Engineer: How does a nanobody grip a site where greasy side chains on strands and helices lie among charged groups and backbone that need water or a polar partner? The target is a bacterial DUF7336 domain-containing protein.

Target sequence: MNKVYTLSHKHTFEDEHIDEKLIGVFSSKDEALNELENYKKLEGFRDYLGGFYIQECVIDKIDNSVLNELIKTLQSDLLA

Starting nanobody: EVQLVESGGGLVQAGGSLRLSCVASGISFNLYFMAWYRQPPGNERDWVATIARNRPNYADSVKGRFTVSRDNAKNTLYLQMNSLEPEDTATYYCWDLQHNIWGQGTLVTVSS

Modelled complex:
């Protein structure tokens, strides 16, 4: 059974529109928490700390090849 | 509430084409990571394709025949399926990683 942890940031405006970003996908919660600490320091995030959240995503119907593609895809986006 | 609804399935002869749609409602822009899965009759659900922003990836069994794309203005994910084979017969599901939600599925039947 495969699990991943997403790190996201959500800001709900007064008109109820939502600005939501996926920051990363990690194989452990500790990795997600470490990256959260890096993002807390960044302009645009450090004033909205309550918007961060980590979500456990259980992937019992997805094999390891899909998990590897998730990690590879997000790492390619970071290099771009 | 975020919902995903698949459509476009049906009966098609081998060698034919279908385009599946997955309409997302109740979400903001920028679905960053979405996927297509399929469940053949009597079998487990298998990965078909992903799209992370604009970067697609495909299972080896569909590479070169299937194309995933999306239209952010319509909140719609597409799966273009060409050169269909009987082994492609399955219920096709879309999945959104960030919200961990699945659609209800659309049945594709490929006859010889």
């Amino acid at each position: 059974m495969n699990k991943v942890y997403t790190l996201s940031h959500k800001h709900t405006f007064e008109d109820e529109h939502i600005d939501e970003k996926l920051i990363g996908v990690f194989s452990s919660k500790d990795e997600a928490l470490n990256e959260l600490e890096n993002y807390k320091k960044l302009e645009g995030f450090r004033d909205y700390l309550g918007g961060f959240y980590i979500q456990e995503c259980v992937i019992d119907k997805i094999d390891n090849s899909v998990l590897n593609e998730l990690i590879k895809t997000l790492q390619s986006d970071l290099l771009a | 509430e975020v919902q995903l609804v698949e459509s476009g399935g049906g009966l098609v002869q081998a060698g034919g084409s279908l385009r599946l749609s997955c309409v997302a409602s109740g979400i903001s822009f920028n679905l960053y990571f979405m996927a297509w899965y399929r469940q053949p009759p009597g079998n487990e659900r298998d990965w078909v394709a992903t799209i992370a922003r604009n970067r697609p990836n495909y299972a080896d069994s569909v590479k070169g025949r299937f194309t995933v794309s999306r239209d952010n203005a319509k909140n719609t994910l597409y799966l273009q399926m060409n050169s269909l084979e009987p082994e492609d017969t399955a219920t096709y599901y879309c999945w959104d990683l960030q919200h961990n939600i699945w659609g209800q599925g659309t049945l594709v039947t490929v006859s010889s």

Analyst: It has to cover the nonpolar surface without stranding the polar groups. Every structure here, like every gain, loss or tie, is computed rather than measured. Numbering is sequential along each chain, with no antibody scheme, and residues belong to the binder unless I call them the target's.

Engineer: The first trial changes Phe33 to Leu in CDR1 and Arg55 to Leu in CDR2. What happens?

Analyst: It is predicted to bind about as well, so the start remains the incumbent, our running best. Leu33 keeps phenylalanine's contact with target Leu70 and adds target Leu22 and Leu74. Position 55 trades a graze of target Asp77 for packing against target Thr73. The added contacts bring no evident benefit.

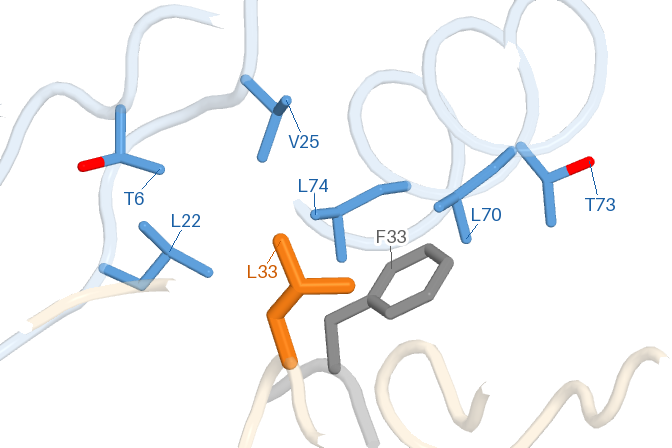
Phe33 to Leu, with the old side chain gray, the new one orange and target residues, including Leu22, Leu70 and Leu74, blue. Here and below, any dashes link polar atoms that lie close in one sampled model; the discussion ignores those that don't recur across predictions.

Engineer: What about Arg55 to Lys and Asn57 to Trp, both in CDR2?

Analyst: The pair is predicted to bind better and carries forward. Asn57 has no stable partner, whereas Trp57 lies against the target's helical Val66, Leu70 and Thr73. Lys55 only brushes target Thr73, so burial of the broad indole ring is a plausible explanation, though neither replacement is isolated.

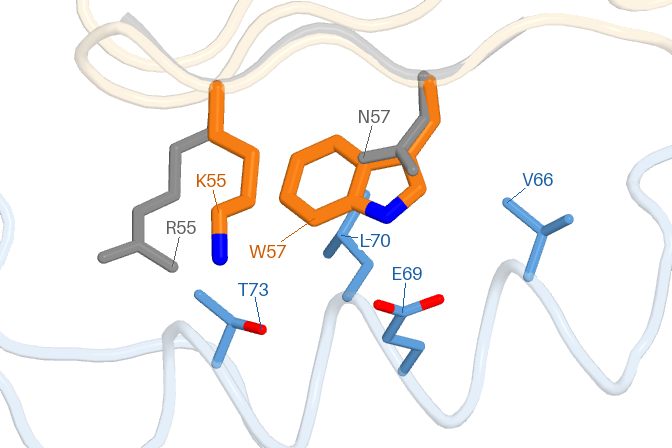
Asn57 to Trp and Arg55 to Lys by target Val66, Leu70 and Thr73, with the old binder overlaid on the new pose.

Engineer: And Arg53 to Lys in CDR2, with Trp95 to Gln and Asn100 to Lys in CDR3?

Analyst: This is predicted to bind far better and becomes the incumbent. Arg53's salt bridge to target Asp77 and hydrogen bond to target Leu22's backbone disappear. Lys53 instead packs against target Leu22 and Ile23, bonding to the latter's backbone. Lys100 turns a faint contact into a hydrogen bond to target Glu56's backbone. Gln95 gives up tryptophan's packing against target Cys57 and Ile59, while Phe33 now reaches that cysteine. Removing bulk may let the loops settle differently, but the credit belongs to the trio.

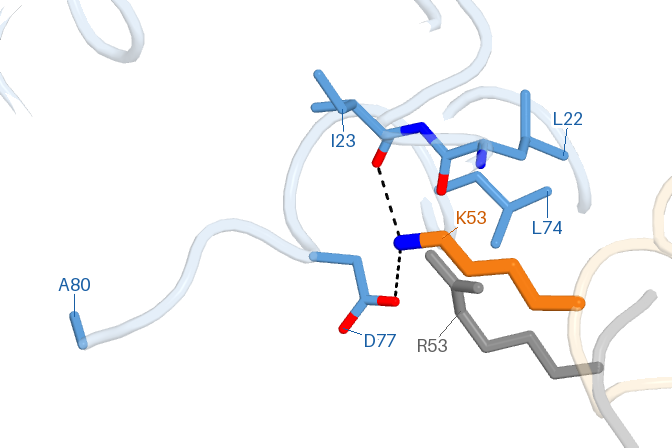
Arg53 to Lys beside target Leu22, Ile23 and Asp77.

Engineer: From there, how do Ala52 to Leu and Trp57 to Asn fare in CDR2?

Analyst: That variant is predicted to bind far worse. Leu52 reaches target Leu70, where alanine only skims target Leu74, but Asn57 loses target Thr73 and Leu74. The larger residue at 52 apparently cannot make up for the ring, and may itself crowd the interface.

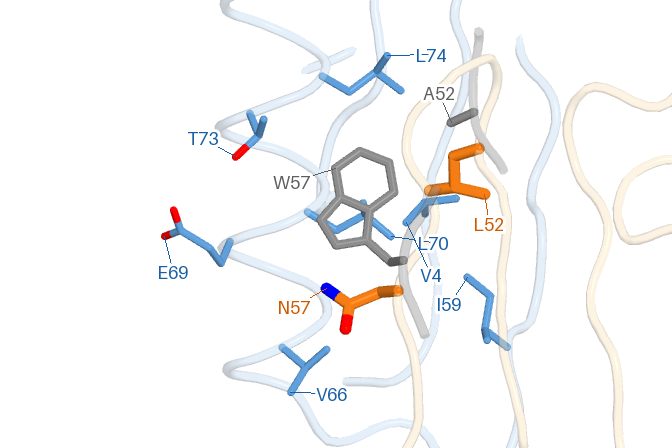
Trp57 to Asn and Ala52 to Leu near target Val66, Leu70, Thr73 and Leu74.

Engineer: Suppose the replacements are Phe33 to Leu, Trp57 to Asn and Lys100 to Asn.

Analyst: Predicted binding is far worse. In this incumbent, Phe33 touches target Val4, Thr6, Leu22, Cys57 and Ile59; Leu33 meets only target Leu70. Asn57 retains just target Val66, and Asn100 loses the backbone bond. Phenylalanine may matter more in its new setting than in the first trial.

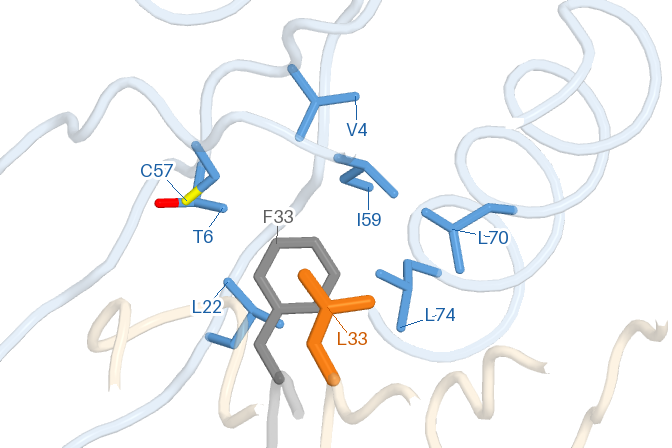
Phe33 to Leu among target Val4, Leu22, Cys57, Ile59 and Leu70.

Engineer: What of Asn30 to Glu and Tyr32 to Ile in CDR1, plus Thr50 to Phe in CDR2?

Analyst: Together they are predicted to bind far worse. Glu30 sits by target Glu20, Ile32 keeps target Leu22 and adds target Lys21, and Phe50 presses on target Ile59 and Leu70, which threonine hardly reaches. Arg45 and Lys53 lose hydrogen bonds. Charge repulsion or crowding could be responsible.

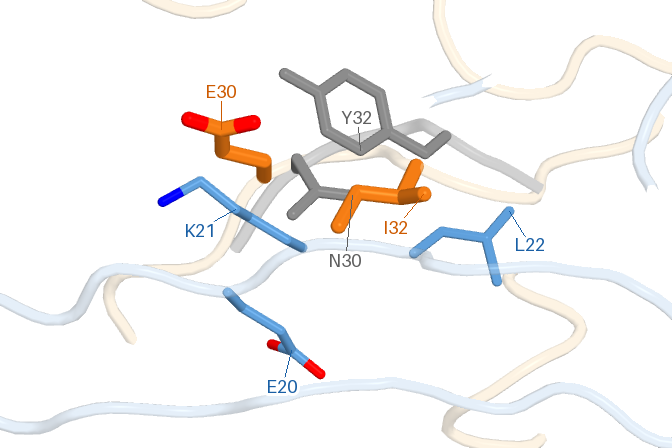
Tyr32 to Ile and Asn30 to Glu beside target Glu20, Lys21 and Leu22.

Engineer: How about Tyr32 to Trp, Phe33 to Pro and Trp57 to Phe?

Analyst: This trial's design is predicted to bind far worse. Trp32 spreads across target Glu20 to Leu22, but Pro33 exchanges phenylalanine's whole cluster for target Leu74. Phe57 gains target Glu69 while losing target Thr73 and Leu74. Reduced aromatic coverage may hurt, as may proline's constraint on the backbone.

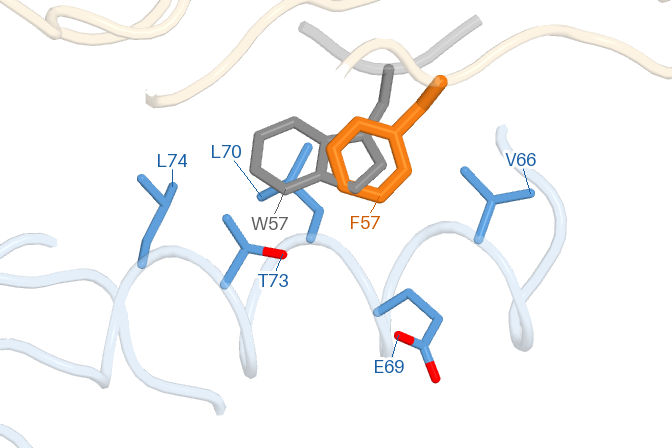
Trp57 to Phe against target Val66, Glu69, Leu70, Thr73 and Leu74.

Engineer: And Ala52 to Val, with Leu97 to Glu in CDR3?

Analyst: It is predicted to bind far worse. Val52 meets target Leu70 and Leu74, while Glu97 leaves target Ile59 for target Cys57 and Val58, bonding to the valine's backbone. The binder shifts, and framework Glu44 loses its salt bridge to target Lys61. A carboxylate is probably costly on this nonpolar patch.

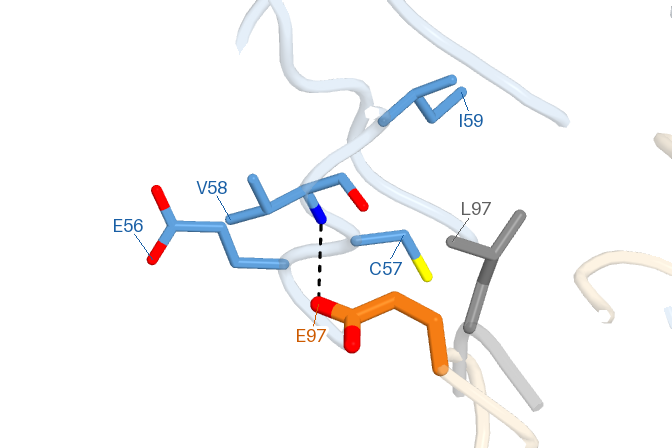
Leu97 to Glu near target Cys57, Val58 and Ile59.

Engineer: What follows from Tyr32 to Ser and Lys53 to Arg?

Analyst: The design is predicted to bind worse. Ser32 loses target Leu22. Arg53 touches target Leu22 and Leu78 but lacks lysine's packing and bond at target Ile23. Serine may be too short, and the broad guanidinium may fit less well.

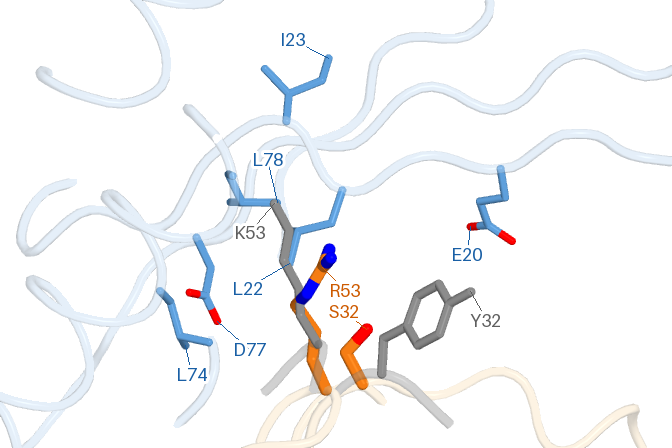
Lys53 to Arg and Tyr32 to Ser around target Leu22, Ile23 and Leu78.

Engineer: Consider Phe33 to His with Leu97 to Ile.

Analyst: That combination is predicted to bind far worse. No reliable pose emerges, so new contacts cannot explain it. Both original residues touch target Ile59, and a polar ring or different branching might disturb that packing.

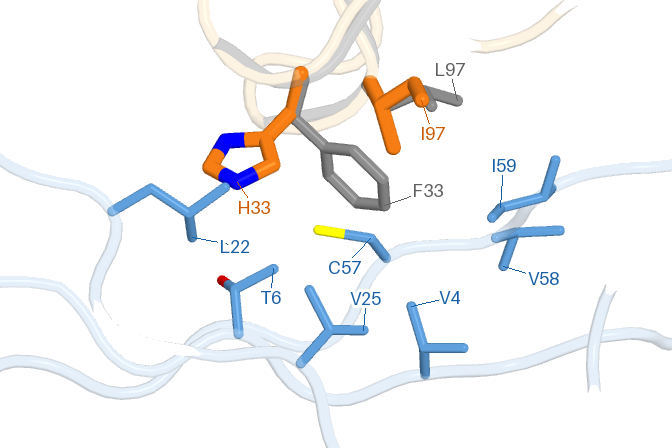
Phe33 to His and Leu97 to Ile near target Cys57 and Ile59, with the variant overlaid on the incumbent's pose.

Engineer: What if Lys53 to Arg, Trp57 to Asn and Gln95 to Trp restore starting residues?

Analyst: Predicted binding is far worse, and the binder's placement is uncertain. The side chains covering the target helix and bonding to target Ile23 are gone, and bulk returns at 95, but these effects cannot be separated.

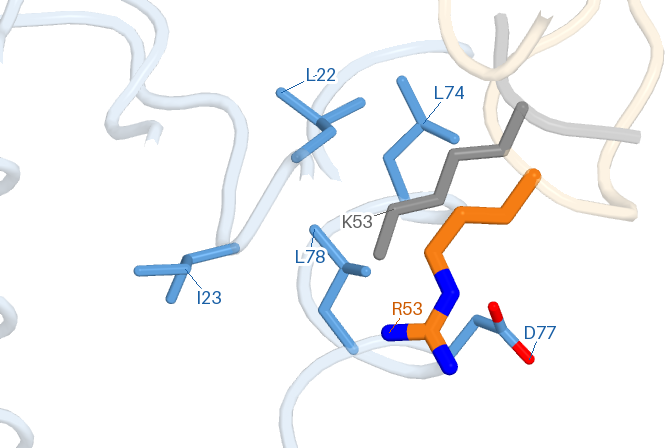
Lys53 to Arg with target Leu22, Ile23 and Asp77.

Engineer: How does Asn30 to Arg do with Gln98 to Tyr in CDR3?

Analyst: It is predicted to bind worse. Arg30 only grazes target Asp19 and Glu20. Tyr98 preserves hydrogen bonds with target Ser8 and Gln55 and adds packing against target Leu22, but loses the bond to target Thr6. Lys53's bond also goes. Glutamine's amide may suit the paired hydroxyls better.

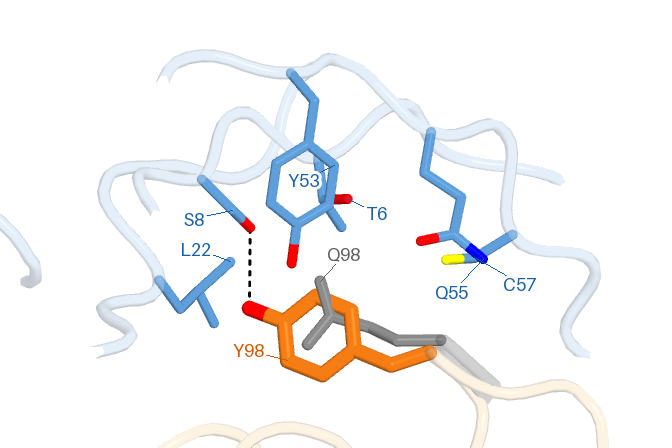
Gln98 to Tyr among target Thr6, Ser8, Leu22 and Gln55.

Engineer: And Asn30 to Leu with Tyr32 to Ile?

Analyst: Predicted binding is essentially unchanged, and the incumbent stays. Position 30 remains peripheral, while Ile32 keeps target Leu22 and adds target Glu20. Lys53's bond disappears without evident cost. This suggests that Ile32 alone does not explain the earlier decline alongside Glu30 and Phe50.

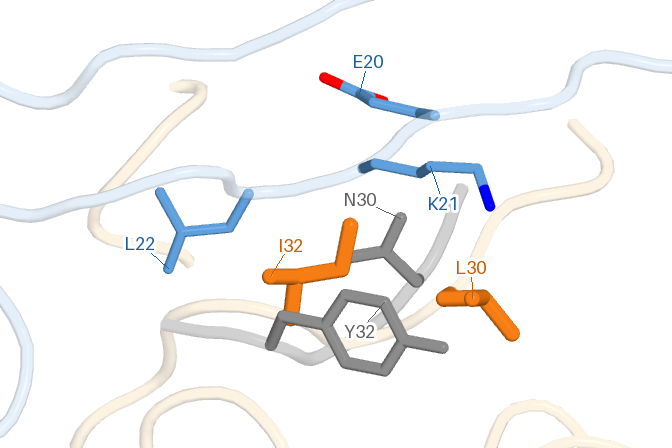
Tyr32 to Ile and Asn30 to Leu beside target Glu20 and Leu22.

Engineer: What about Trp57 to Asn, Gln98 to Leu and Lys100 to Asn?

Analyst: This set is predicted to bind far worse, with no dependable pose. It plausibly sacrifices both helix packing and strand hydrogen bonds, since leucine's side chain cannot pair with target Thr6 or Ser8.

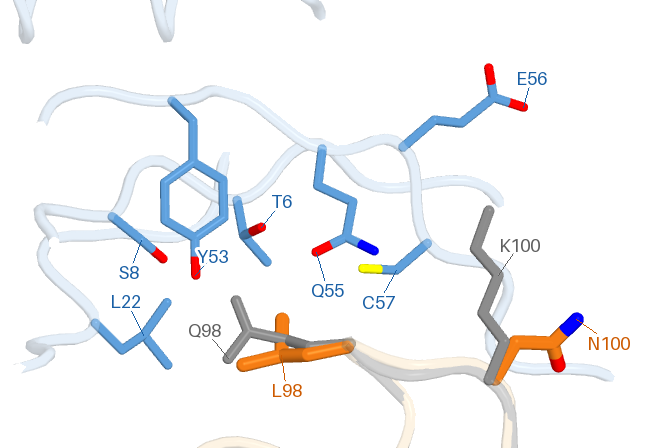
Gln98 to Leu and Lys100 to Asn near target Thr6, Ser8 and Glu56, with the variant overlaid on the incumbent's pose.

Engineer: Take Phe33 to Tyr, Lys55 to Met and Gln98 to Leu.

Analyst: The result is predicted to bind far worse. Its geometry is unresolved, including whether Met55 keeps lysine's contact with target Thr73. Burying a hydroxyl at 33 or removing the amide at 98 could be costly.

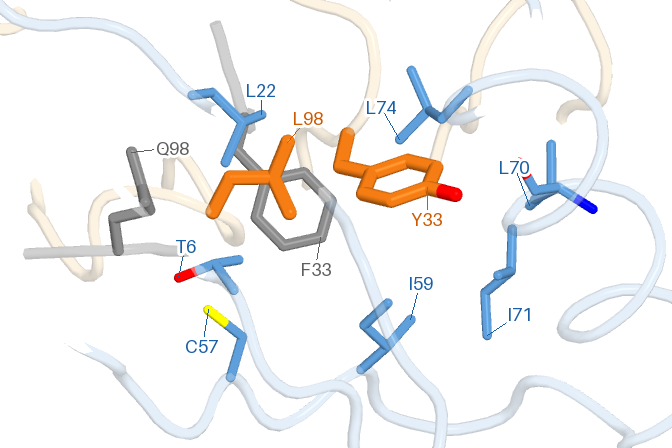
Gln98 to Leu and Phe33 to Tyr with target Thr6, Leu22, Cys57 and Ile59.

Engineer: And Phe33 to Tyr with Lys53 to Arg and Trp57 to Asn?

Analyst: Again, the design is predicted to bind far worse and cannot be placed reliably. Residues touching both the target's strands and its helix change together, so tyrosine cannot be singled out.

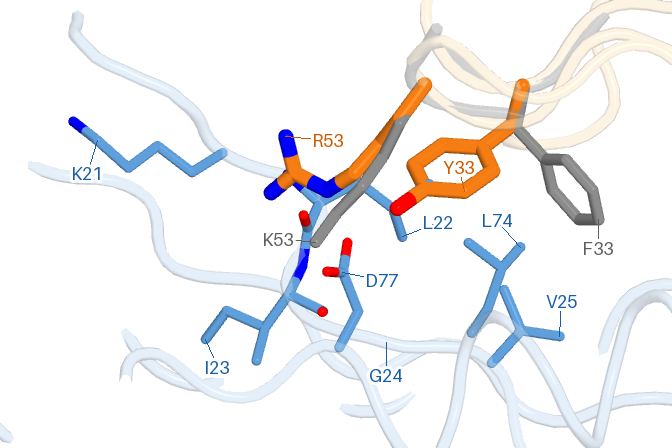
Phe33 to Tyr and Lys53 to Arg near target Leu22 and Ile23, with the variant overlaid on the incumbent's pose.

Engineer: What do Asn30 to Gly and Lys55 to Tyr do?

Analyst: They make predicted binding worse. Gly30 loses a faint contact with target Glu20. Tyr55 extends beyond target Thr73 to target Leu70 and Leu74 and bonds to target Asp77. However, the binder moves, separating framework Tyr37 from target Asp60 and Glu44 from target Lys61. Those losses may outweigh the local gains.

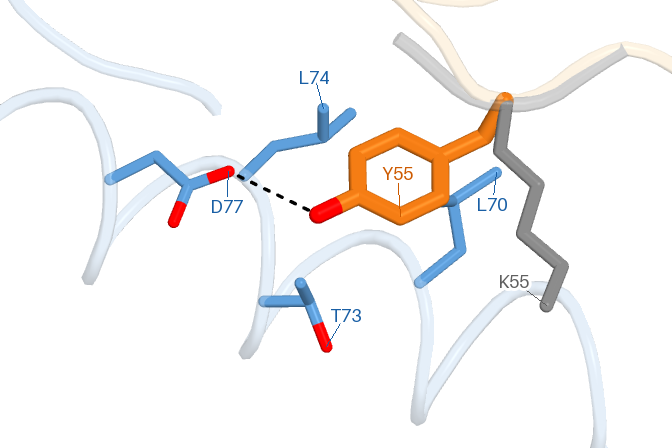
Lys55 to Tyr by target Leu70, Thr73, Leu74 and Asp77, with the old binder overlaid on the new pose.

Engineer: How about Asn30 to Val and Leu97 to Tyr?

Analyst: This is predicted to bind about equally well, so the incumbent holds. Val30 still just brushes target Glu20. Tyr97 keeps target Ile59 and adds target Cys57, suggesting room for a ring there.

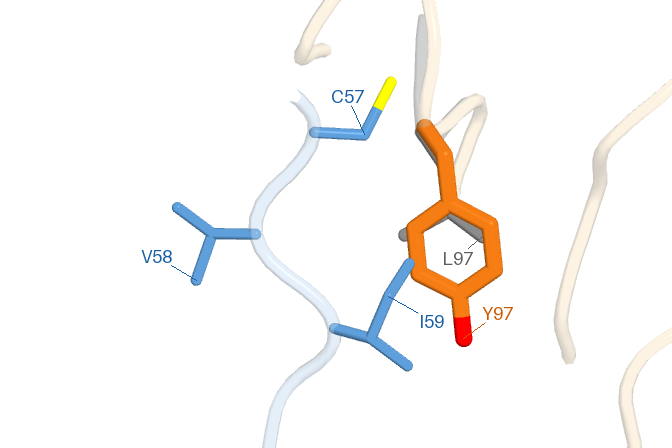
Leu97 to Tyr against target Cys57, Val58 and Ile59.

Engineer: And Thr50 to Ser, Trp57 to Leu and Tyr58 to Leu, all in CDR2?

Analyst: That design is predicted to bind far worse. Positions 50 and 58 shed only marginal contacts, while Leu57 gains target Glu69 but loses target Thr73 and Leu74. Leucine seems too small to span the helix as tryptophan does.

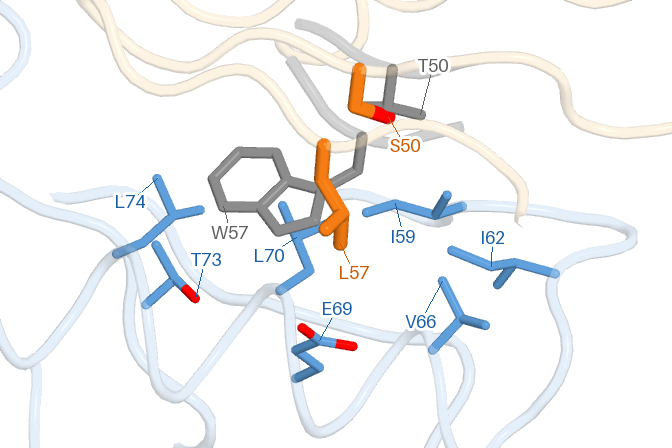
Trp57 to Leu and Thr50 to Ser near target Val66, Leu70, Thr73 and Leu74.

Engineer: Which design is best overall?

Analyst: The third trial's design, carrying Arg53 to Lys, Arg55 to Lys, Asn57 to Trp, Trp95 to Gln and Asn100 to Lys. It is predicted to bind far better than the start, with moderate confidence in its interface.

Its sequence: EVQLVESGGGLVQAGGSLRLSCVASGISFNLYFMAWYRQPPGNERDWVATIAKNKPWYADSVKGRFTVSRDNAKNTLYLQMNSLEPEDTATYYCQDLQHKIWGQGTLVTVSS

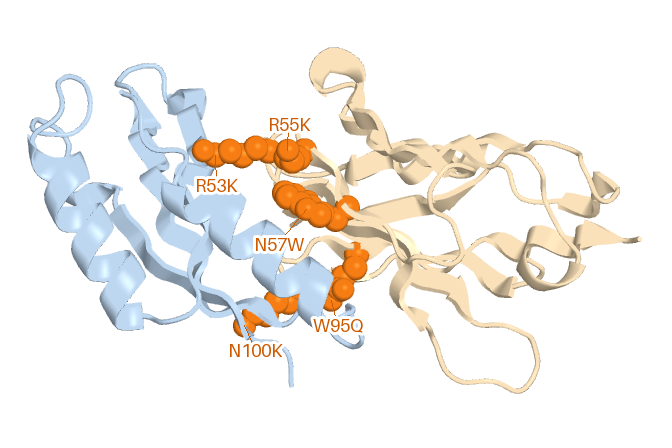
The whole complex, with the target pale blue, the binder pale orange and side chains that differ from the start as orange spheres.

Engineer: So what does this target want?

Analyst: The predictions favor Phe33 against the largely nonpolar cluster around target Leu22, Cys57 and Ile59, and Trp57 along the target helix. Around them, they favor flexible hydrogen bonders: Lys53 and Lys100 for the target's backbone, and Gln98 for target Thr6 and Ser8. Glutamine at 95 accompanies this arrangement without a lasting contact, while framework Tyr37, Glu44, Arg45 and Trp47 hold the loop around target Lys61.

Position 32 tolerates Tyr or Ile, 97 Leu or Tyr, and 30 Asn, Leu or Val. Because replacements come in groups, each preference is an inference. On that basis, the predictions argue against shrinking 57, putting proline or a polar ring at 33, removing the amide at 98, placing an acid at 97, or adding CDR2 bulk at the expense of framework contacts.